Designing a minibinder against bacterioferritin

The target is bacterioferritin from Halobacteroidaceae.

Target sequence: MQKKEIIKKLNWFYTLEHNQVDLYTTQSKNTDNLYIKKTFARISLIEQKHVNIVADKIKELGGTPTLLGNVIGSLSGRITGKLTGKTDMINLLKLNIKLEEKAMQDYKKFISSVENNEDLSELLWSNLIDEDLHKAWFYSKIDELESF

Starting binder sequence: MKSKKMKKAYEEILKEFRKLVKAAKGIDIDELTAISDKVKYYLKDKNYEGALKVLKEARKKIKKKR

Folding the sequences together gives this model.
């Protein structure tokens, strides 16, 4: 894959991670349960680290980190009010799982196209681990909420 | 060669993380983050065995509490 194509792909992930920061920050602000609120805030901070890591790689390659808009579209889930009901929270966590699964699929696809670039591959795998952990936490929280 | 070894290592790490989260039912996100940070510290040095050991030891500790 040529450097120009790598930079274009990285800007797509830069945008994705920015969208995730905004999403989880908003979810934290609209969640009254302190434990879940803290979790959304922590996840937003982790996605911010991804933003910074991807931006630094773009600059290293001679590109400019560029926001491409909203790349999570209908998967973002719209928060129009406080998240106070158990059913609303379960539905939100399910949407978050779909987002994380899409992010993981996109990371895996990019990794497969740059396998010979060890540094880039390691960066992408490291970010993918976090997406998988977020998904696993969401599943675990749904199971907990459905049990009580 | 190197990419195949890396892929295998990261796939095993993902598998161990999923086992940890399942065993720890309702794990605090701060605790999970601390474990992940330690794992990534080893991964940065390409110490895949060290990273896996962190995860396996964390899961054993959680199982003893249960």
């Amino acid at each position: 894959m040529q450097k120009k194509e790598i930079i274009k792909k990285l800007n797509w992930f830069y945008t994705l991670e920015h969208n995730q920061v905004d999403l989880y920050t908003t979810q934290s602000k609209n969640t009254d349960n302190l434990y879940i609120k803290k979790t959304f805030a922590r996840i937003s901070l982790i996605e911010q680290k991804h933003v910074n890591i991807v931006a630094d790689k773009i600059k290293e390659l001679g590109g400019t980190p560029t926001l491409l808009g909203n790349v999570i579209g209908s998967l973002s889930g719209r928060i129009t009010g406080k998240l106070t009901g158990k059913t609303d929270m379960i539905n939100l966590l399910k949407l978050n799982i779909k987002l994380e699964e899409k992010a993981m699929q996109d990371y895996k696809k990019f990794i497969s196209s740059v396998e010979n670039n060890e540094d880039l591959s390691e960066l992408l795998w490291s970010n993918l681990i976090d997406e998988d952990l977020h998904k696993a936490w969401f599943y675990s929280k749904i199971d907990e909420l459905e049990s009580f | 060669m190197k990419s195949k070894k890396m892929k295998k290592a990261y796939e095993e790490i993902l598998k161990e993380f999923r086992k940890l989260v399942k065993a720890a039912k309702g794990i605090d996100i701060d605790e999970l983050t601390a474990i992940s940070d330690k794992v990534k510290y080893y991964l940065k040095d390409k110490n895949y065995e060290g990273a896996l050991k962190v995860l396996k030891e964390a899961r054993k500790k959680i199982k003893k509490k249960r």

Every structure and binding outcome here is a computed prediction, with no measured affinity behind it.

What happens when the binder changes lysine 7 to glutamate, leucine 14 to glutamine and lysine 40 to serine? In the parent sequence, Lys7 lies against the target's Trp125, Leu14 against Leu128, Ile129 and Asp132, and Lys40 bonds to Asp130 and the Ser126 backbone. Predicted binding is greatly reduced. Gln14 hydrogen-bonds to Asp132 but leaves Leu128, and Ser40 holds nothing. Losing both nonpolar packing and a salt bridge probably outweighs the new bond.

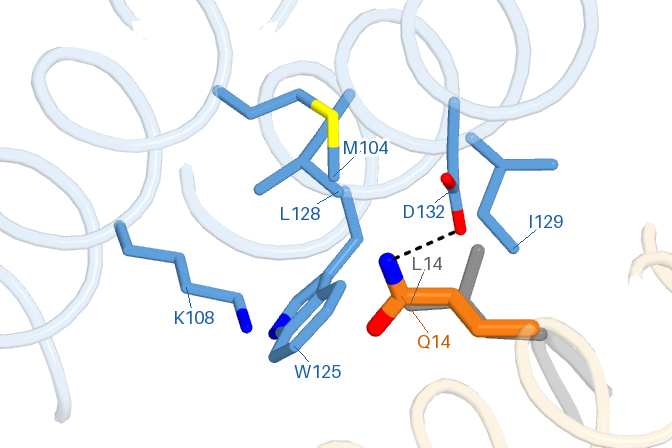
Leucine 14 to glutamine, with the old side chain gray, the new one orange, and target residues including Leu128, Ile129 and Asp132 blue. In every panel, a dashed line is a polar contact in that particular model; the text counts only contacts that most of the models share.

How does the binder fare with tyrosine 10 to phenylalanine, isoleucine 29 to tyrosine and lysine 40 to asparagine? Tyr10 rests on the target's Trp125 and Ile129, Ile29 on Thr39 and Arg42, and Lys40 pairs with Asp130. The variant scores far below the parent sequence. Tyr29 reaches much further, to target residues including His134 and Trp137, but Asn40 only grazes Ser126. The lost Asp130 salt bridge may matter more than the added surface.

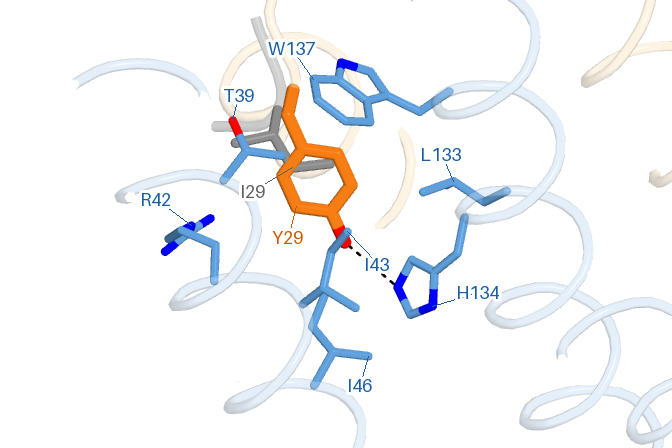
Isoleucine 29 to tyrosine, near the target's Thr39, Arg42, His134 and Trp137.

What about methionine 6 to lysine, lysine 7 to leucine and isoleucine 29 to glutamate? Met6 spans the target's Glu118, Ser121, Glu122 and Trp125, Lys7 meets Trp125, and Ile29 meets Thr39 and Arg42. Computed binding goes down. Leu7 and Glu29 keep those neighbours, but Lys6 has only a hydrogen bond to Ser121. Lost packing at position 6 is a plausible cause.

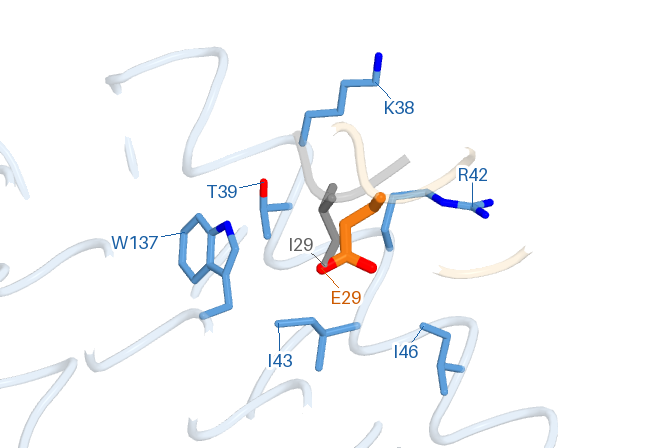
Isoleucine 29 to glutamate, beside the target's Thr39 and Arg42.

What follows from isoleucine 29 to valine, aspartate 30 to serine and lysine 40 to valine? Ile29 touches the target's Thr39 and Arg42, Asp30 forms salt bridges with Lys38 and Arg42, and Lys40 with Asp130. This variant is far less likely to bind, by the model. It cannot be placed reliably on the target, so its contacts are unknown, though removing charge pairs at both ends of the binder's second helix may be responsible.

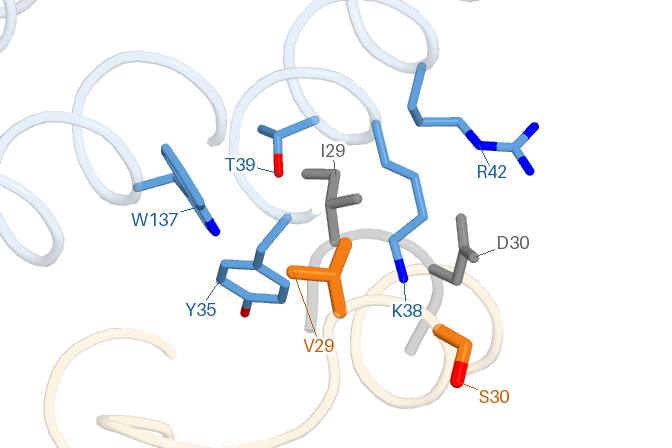
Isoleucine 29 to valine and aspartate 30 to serine, laid onto the parent sequence's pose near the target's Lys38, Thr39 and Arg42.

What is the effect of lysine 7 to leucine, leucine 14 to glutamate and lysine 44 to asparagine? Lys7 contacts the target's Trp125, Leu14 covers Leu128, Ile129 and Asp132, and Lys44 skims Glu122. The variant is predicted to bind much worse. Leu7 shifts to Glu115, Asn44 sits free, and Glu14 trades its old neighbours for Trp125 and a salt bridge with Lys108. A carboxylate probably suits this leucine site poorly, with nonpolar residues and an aspartate nearby.

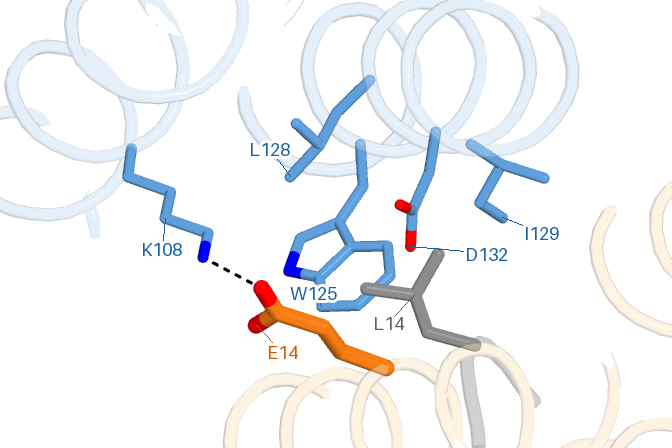
Leucine 14 to glutamate, among the target's Lys108, Trp125, Leu128, Ile129 and Asp132.

How do isoleucine 13 to valine, arginine 18 to histidine and lysine 25 to glutamate compare? Ile13 and Lys25 only brush the target's Ile129 and Ser140, respectively, while Arg18 forms a salt bridge with Asp132. Predicted binding is essentially unchanged, and the parent sequence stays. The light contacts persist, and His18 lies against Asp132 and hydrogen-bonds to it, perhaps standing in for the charge pair.

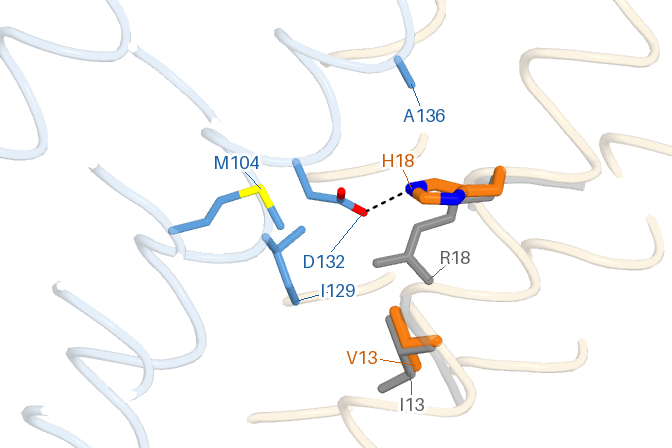
Arginine 18 to histidine and isoleucine 13 to valine, near the target's Ile129 and Asp132.

What comes of lysine 2 to glutamate, leucine 14 to tyrosine and phenylalanine 17 to arginine? Lys2 grazes the target's Glu118, while Leu14 and Phe17 together cover Leu128, Ile129, Asp132 and Leu133. Computed binding falls sharply. Glu2 sits near the like-charged Glu118, Tyr14 leaves Leu128 and Ile129 for Met104, and Arg17 bonds to the Ile129 backbone but loses Leu133. Charge repulsion and a disturbed nonpolar patch could both contribute.

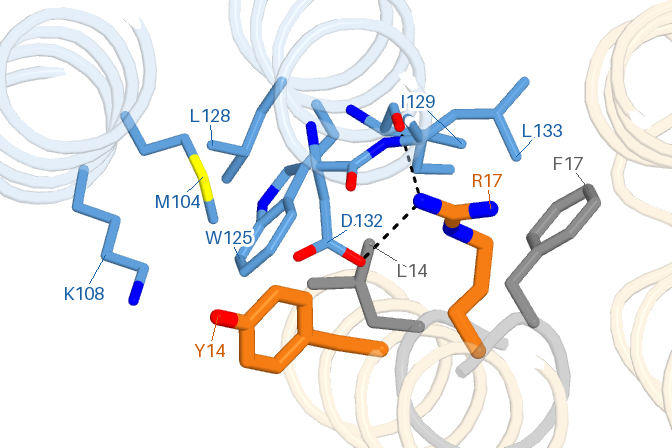
Leucine 14 to tyrosine and phenylalanine 17 to arginine, by the target's Met104, Ile129, Asp132 and Leu133.

What happens with methionine 6 to arginine, isoleucine 29 to methionine and threonine 33 to alanine? Met6 lies along the target's Glu118, Ser121, Glu122 and Trp125, Ile29 touches Thr39 and Arg42, and Thr33 skims Arg42 and Ile46. Predicted binding is improved, and this variant becomes the parent sequence. Arg6 keeps the packing that lysine lost, adding a salt bridge to Glu122 and a hydrogen bond to the Glu115 backbone. Met29 extends to Ile43, His134 and Trp137, while Ala33 changes little. Both long side chains seem to suit their surroundings, but their contributions cannot be separated.

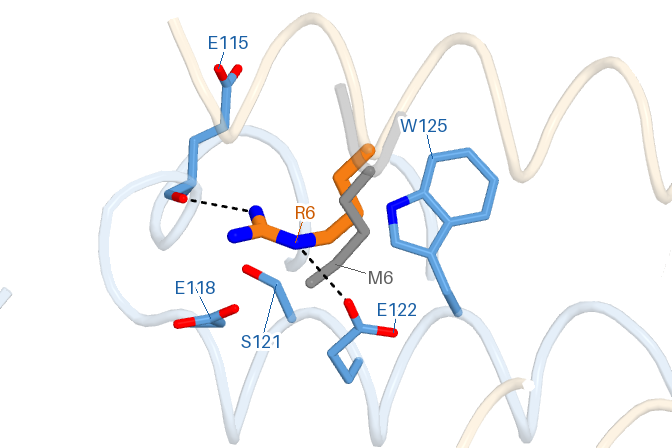
Methionine 6 to arginine, alongside the target's Glu115, Glu118, Ser121, Glu122 and Trp125.

Where do serine 3 to alanine, lysine 25 to proline and leucine 43 to isoleucine lead? Ser3 rests on the target's Glu115, Lys25 now has no lasting partner, and Leu43 brushes Glu122 and Ile129. The variant scores about level with the parent sequence and is not kept. Ala3 and Ile43 make the same contacts and Pro25 just reaches Ser140, consistent with mild edits at the margins.

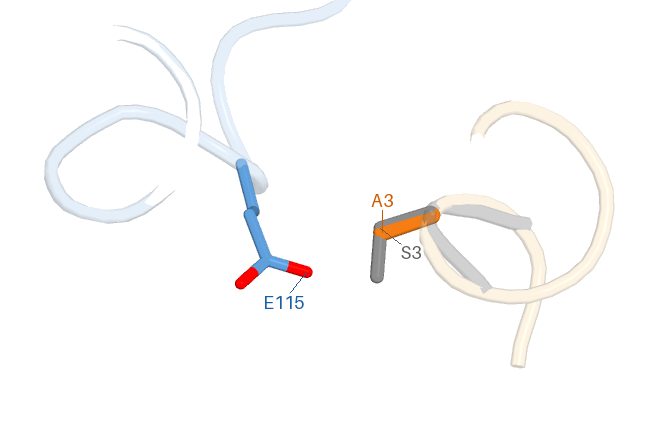
Serine 3 to alanine, next to the target's Glu115.

And what of serine 3 to alanine and lysine 25 to proline together with phenylalanine 17 to glycine? Ser3 meets the target's Glu115, Lys25 is unengaged, and Phe17 lies on Ile129 and Leu133. This variant is more likely to bind, by the model, and becomes the parent sequence. Ala3 and Pro25 sit as in the previous variant, Gly17 hardly reaches Leu133, and the binder's Arg18 settles against Asp132. The comparison points toward Gly17, although position 43 also differs between these variants. The contacts do not explain why removing a ring would help.

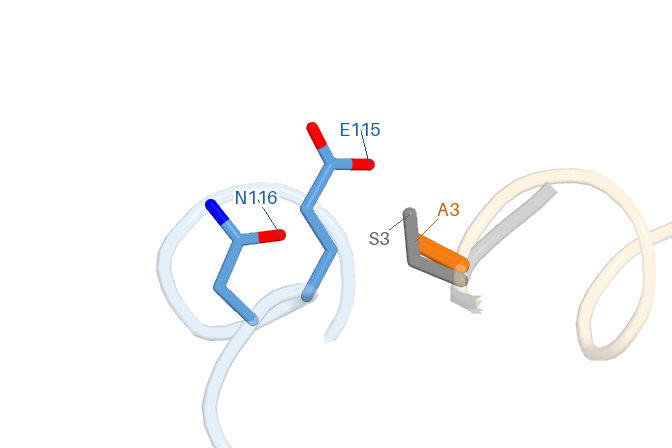
Serine 3 to alanine, with the target's Glu115 and Asn116.

How does the binder respond to isoleucine 13 to methionine, leucine 32 to glutamine and aspartate 37 to tyrosine? Ile13 now rests on the target's Ile129, Leu32 on Leu133, and Asp37 grazes Lys49. It is predicted to bind worse. Met13 keeps Ile129, Tyr37 finds no partner, and Gln32 exchanges packing for a hydrogen bond to the Leu133 backbone. That bond may be poor compensation for a leucine-to-leucine contact.

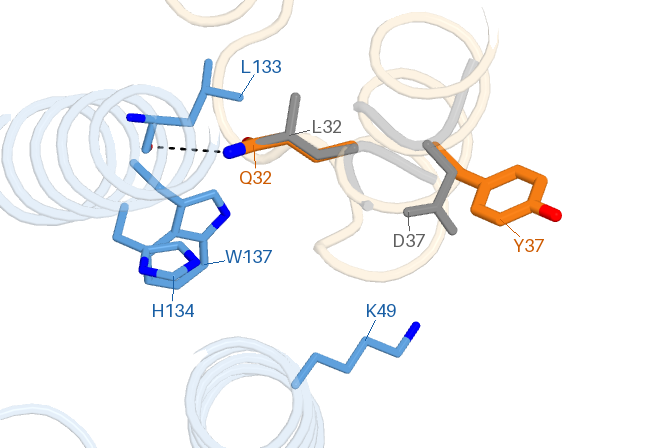
Leucine 32 to glutamine and aspartate 37 to tyrosine, near the target's Lys49 and Leu133.

What about alanine 3 to arginine, lysine 40 to asparagine and leucine 43 to tyrosine? Ala3 touches the target's Glu115, Lys40 bonds to Ser126 and Asp130, and Leu43 skims Glu122 and Ile129. Predicted binding is reduced. Arg3 adds Asn116, and both Asn40 and Tyr43 hydrogen-bond to Ser126, but the Asp130 salt bridge is gone. Neutral bonds apparently do not replace it.

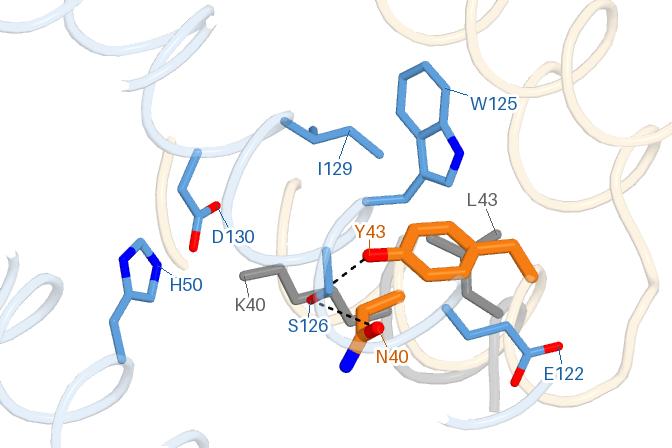
Leucine 43 to tyrosine and lysine 40 to asparagine, facing the target's Ser126, Ile129 and Asp130.

What is the result of lysine 15 to proline, isoleucine 27 to glycine and lysine 46 to glycine? Lys15 has no regular target partner, Ile27 hydrogen-bonds through its backbone to the target's Tyr35 and Trp137, and Lys46 lies against Glu118 and Glu122. The variant scores below the parent sequence. Gly27 keeps the backbone bonds, but Gly46 loses the glutamates, and the binder's Leu32 slips off Leu133. Proline may also distort the binder's first helix.

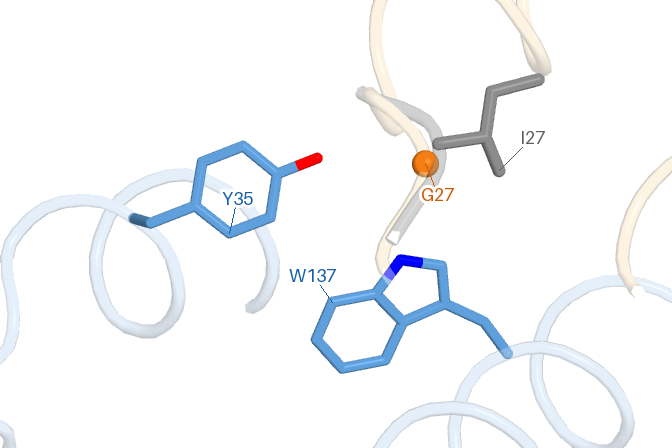
Isoleucine 27 to glycine, beside the target's Tyr35 and Trp137.

How do glycine 17 to leucine, isoleucine 27 to glutamine and serine 36 to glycine fare? Gly17 is just within reach of the target's Leu133, Ile27 bonds to Tyr35 and Trp137, and Ser36 now hydrogen-bonds to Asp130. Computed binding goes down. Leu17 lies against Leu133 and Gln27 retains the backbone bonds, but Gly36 lets go of Asp130 and the binder's Ile13 leaves Ile129. The lost hydrogen bond or renewed bulk at position 17 could be the cause.

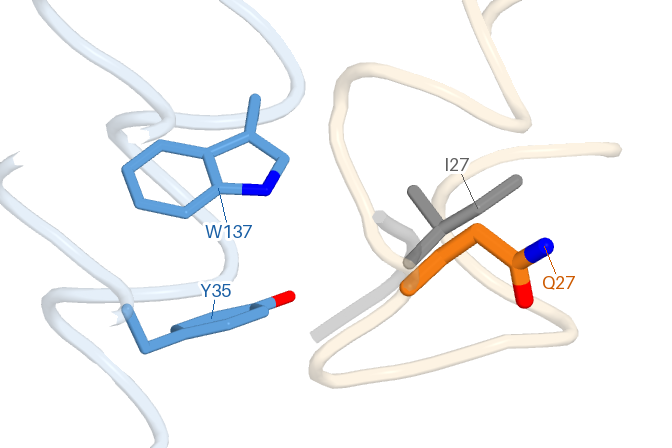
Isoleucine 27 to glutamine, beside the target's Tyr35 and Trp137.

What follows from alanine 3 to leucine, aspartate 28 to glutamate and tyrosine 48 to arginine? Ala3 contacts the target's Glu115, Asp28 brushes Tyr35, and Tyr48 hydrogen-bonds to Glu122. Predicted binding holds about steady, so the parent sequence remains. Leu3 stays on Glu115, Glu28 leans on Tyr35, and Arg48 pairs with Glu118, while the binder's Tyr10 loses Ile129 and Lys40 loses its bond to Ser126. Gains and losses may cancel.

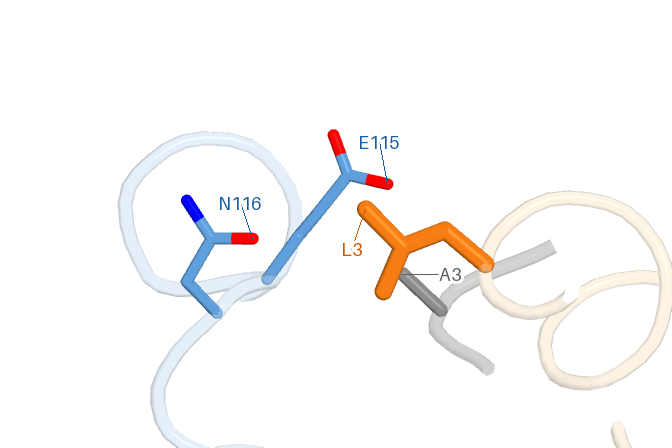
Alanine 3 to leucine, with the target's Glu115 and Asn116.

What comes of tyrosine 10 to lysine, alanine 33 to arginine and lysine 46 to serine? Tyr10 covers the target's Trp125 and Ile129 and now hydrogen-bonds to Glu122, Ala33 skims Arg42 and Ile46, and Lys46 meets Glu118 and Glu122. The variant is less likely to bind, by the model. Arg33 rests on Ile46, but Lys10 keeps only Trp125 and Ser46 loses both glutamates. A looser hold around Glu122 and Ile129 is a likely reason.

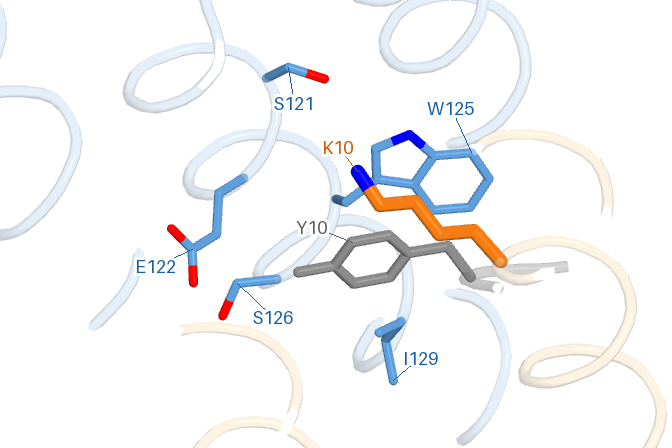
Tyrosine 10 to lysine, near the target's Glu122, Trp125 and Ile129.

What happens with leucine 14 to phenylalanine, aspartate 30 to serine and leucine 32 to tyrosine? Leu14 sits on the target's Leu128, Ile129 and Asp132, Asp30 pairs with Arg42, and Leu32 touches Leu133. This variant is predicted to bind worse. Phe14 keeps its neighbours and adds Trp125, but Ser30 gives up the salt bridge and Tyr32 loses Leu133. These losses may be to blame, or the larger rings may shift the fit, since the binder's bonds to Trp137 and Ser126 also disappear.

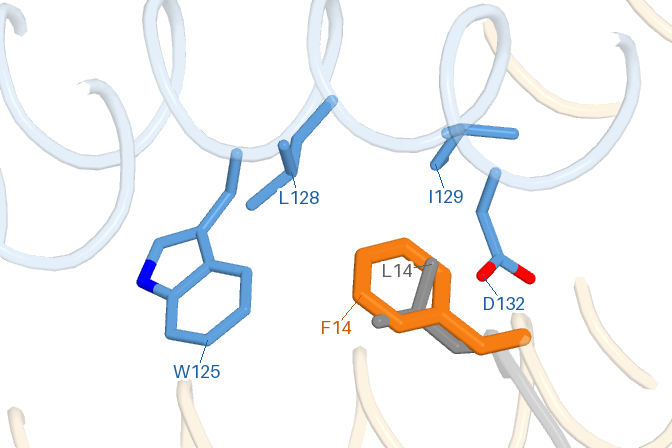
Leucine 14 to phenylalanine, against the target's Trp125, Leu128, Ile129 and Asp132.

The best design overall carries serine 3 to alanine, methionine 6 to arginine, phenylalanine 17 to glycine, lysine 25 to proline, isoleucine 29 to methionine and threonine 33 to alanine. Its predicted binding is far better than the starting binder's, and its interface is modelled with confidence.

Final binder sequence: MKAKKRKKAYEEILKEGRKLVKAAPGIDMDELAAISDKVKYYLKDKNYEGALKVLKEARKKIKKKR

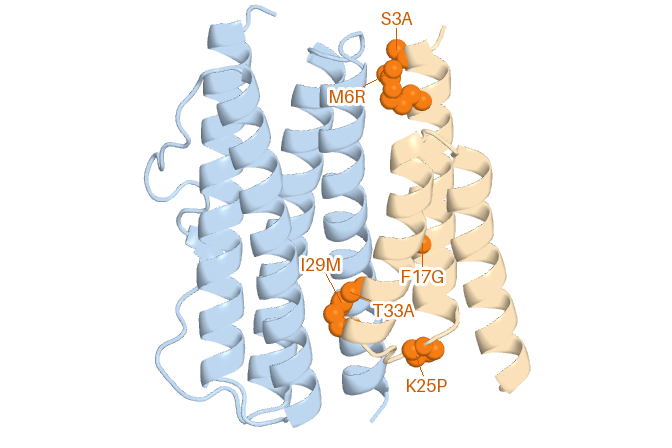
The final complex, with the target pale blue, the binder pale orange and side chains that differ from the start as orange spheres.

Because edits came in groups, what this target wants is an inference. The predictions favor covering the target's Trp125, Leu128, Ile129 and Leu133 with the binder's Tyr10, Ile13, Leu14 and Leu32, with little bulk at position 17. They favor a flexible, nonpolar Met29 reaching toward the target's His134 and Trp137, beside a binder loop whose backbone bonds to Tyr35 and Trp137.

Around that core, they favor complementary charges and hydrogen bonds: the binder's Arg6 and Lys46 by the target's Glu118 and Glu122, Lys40 and Ser36 at Asp130, Arg18 or histidine at Asp132, and Asp30 at Arg42. Binder positions 3 and 25 appear tolerant. The predictions argue against shortening Lys40 or Lys46, removing the charge of Asp30, or replacing Leu14 or Leu32 with polar or aromatic residues, even where the replacement makes new contacts.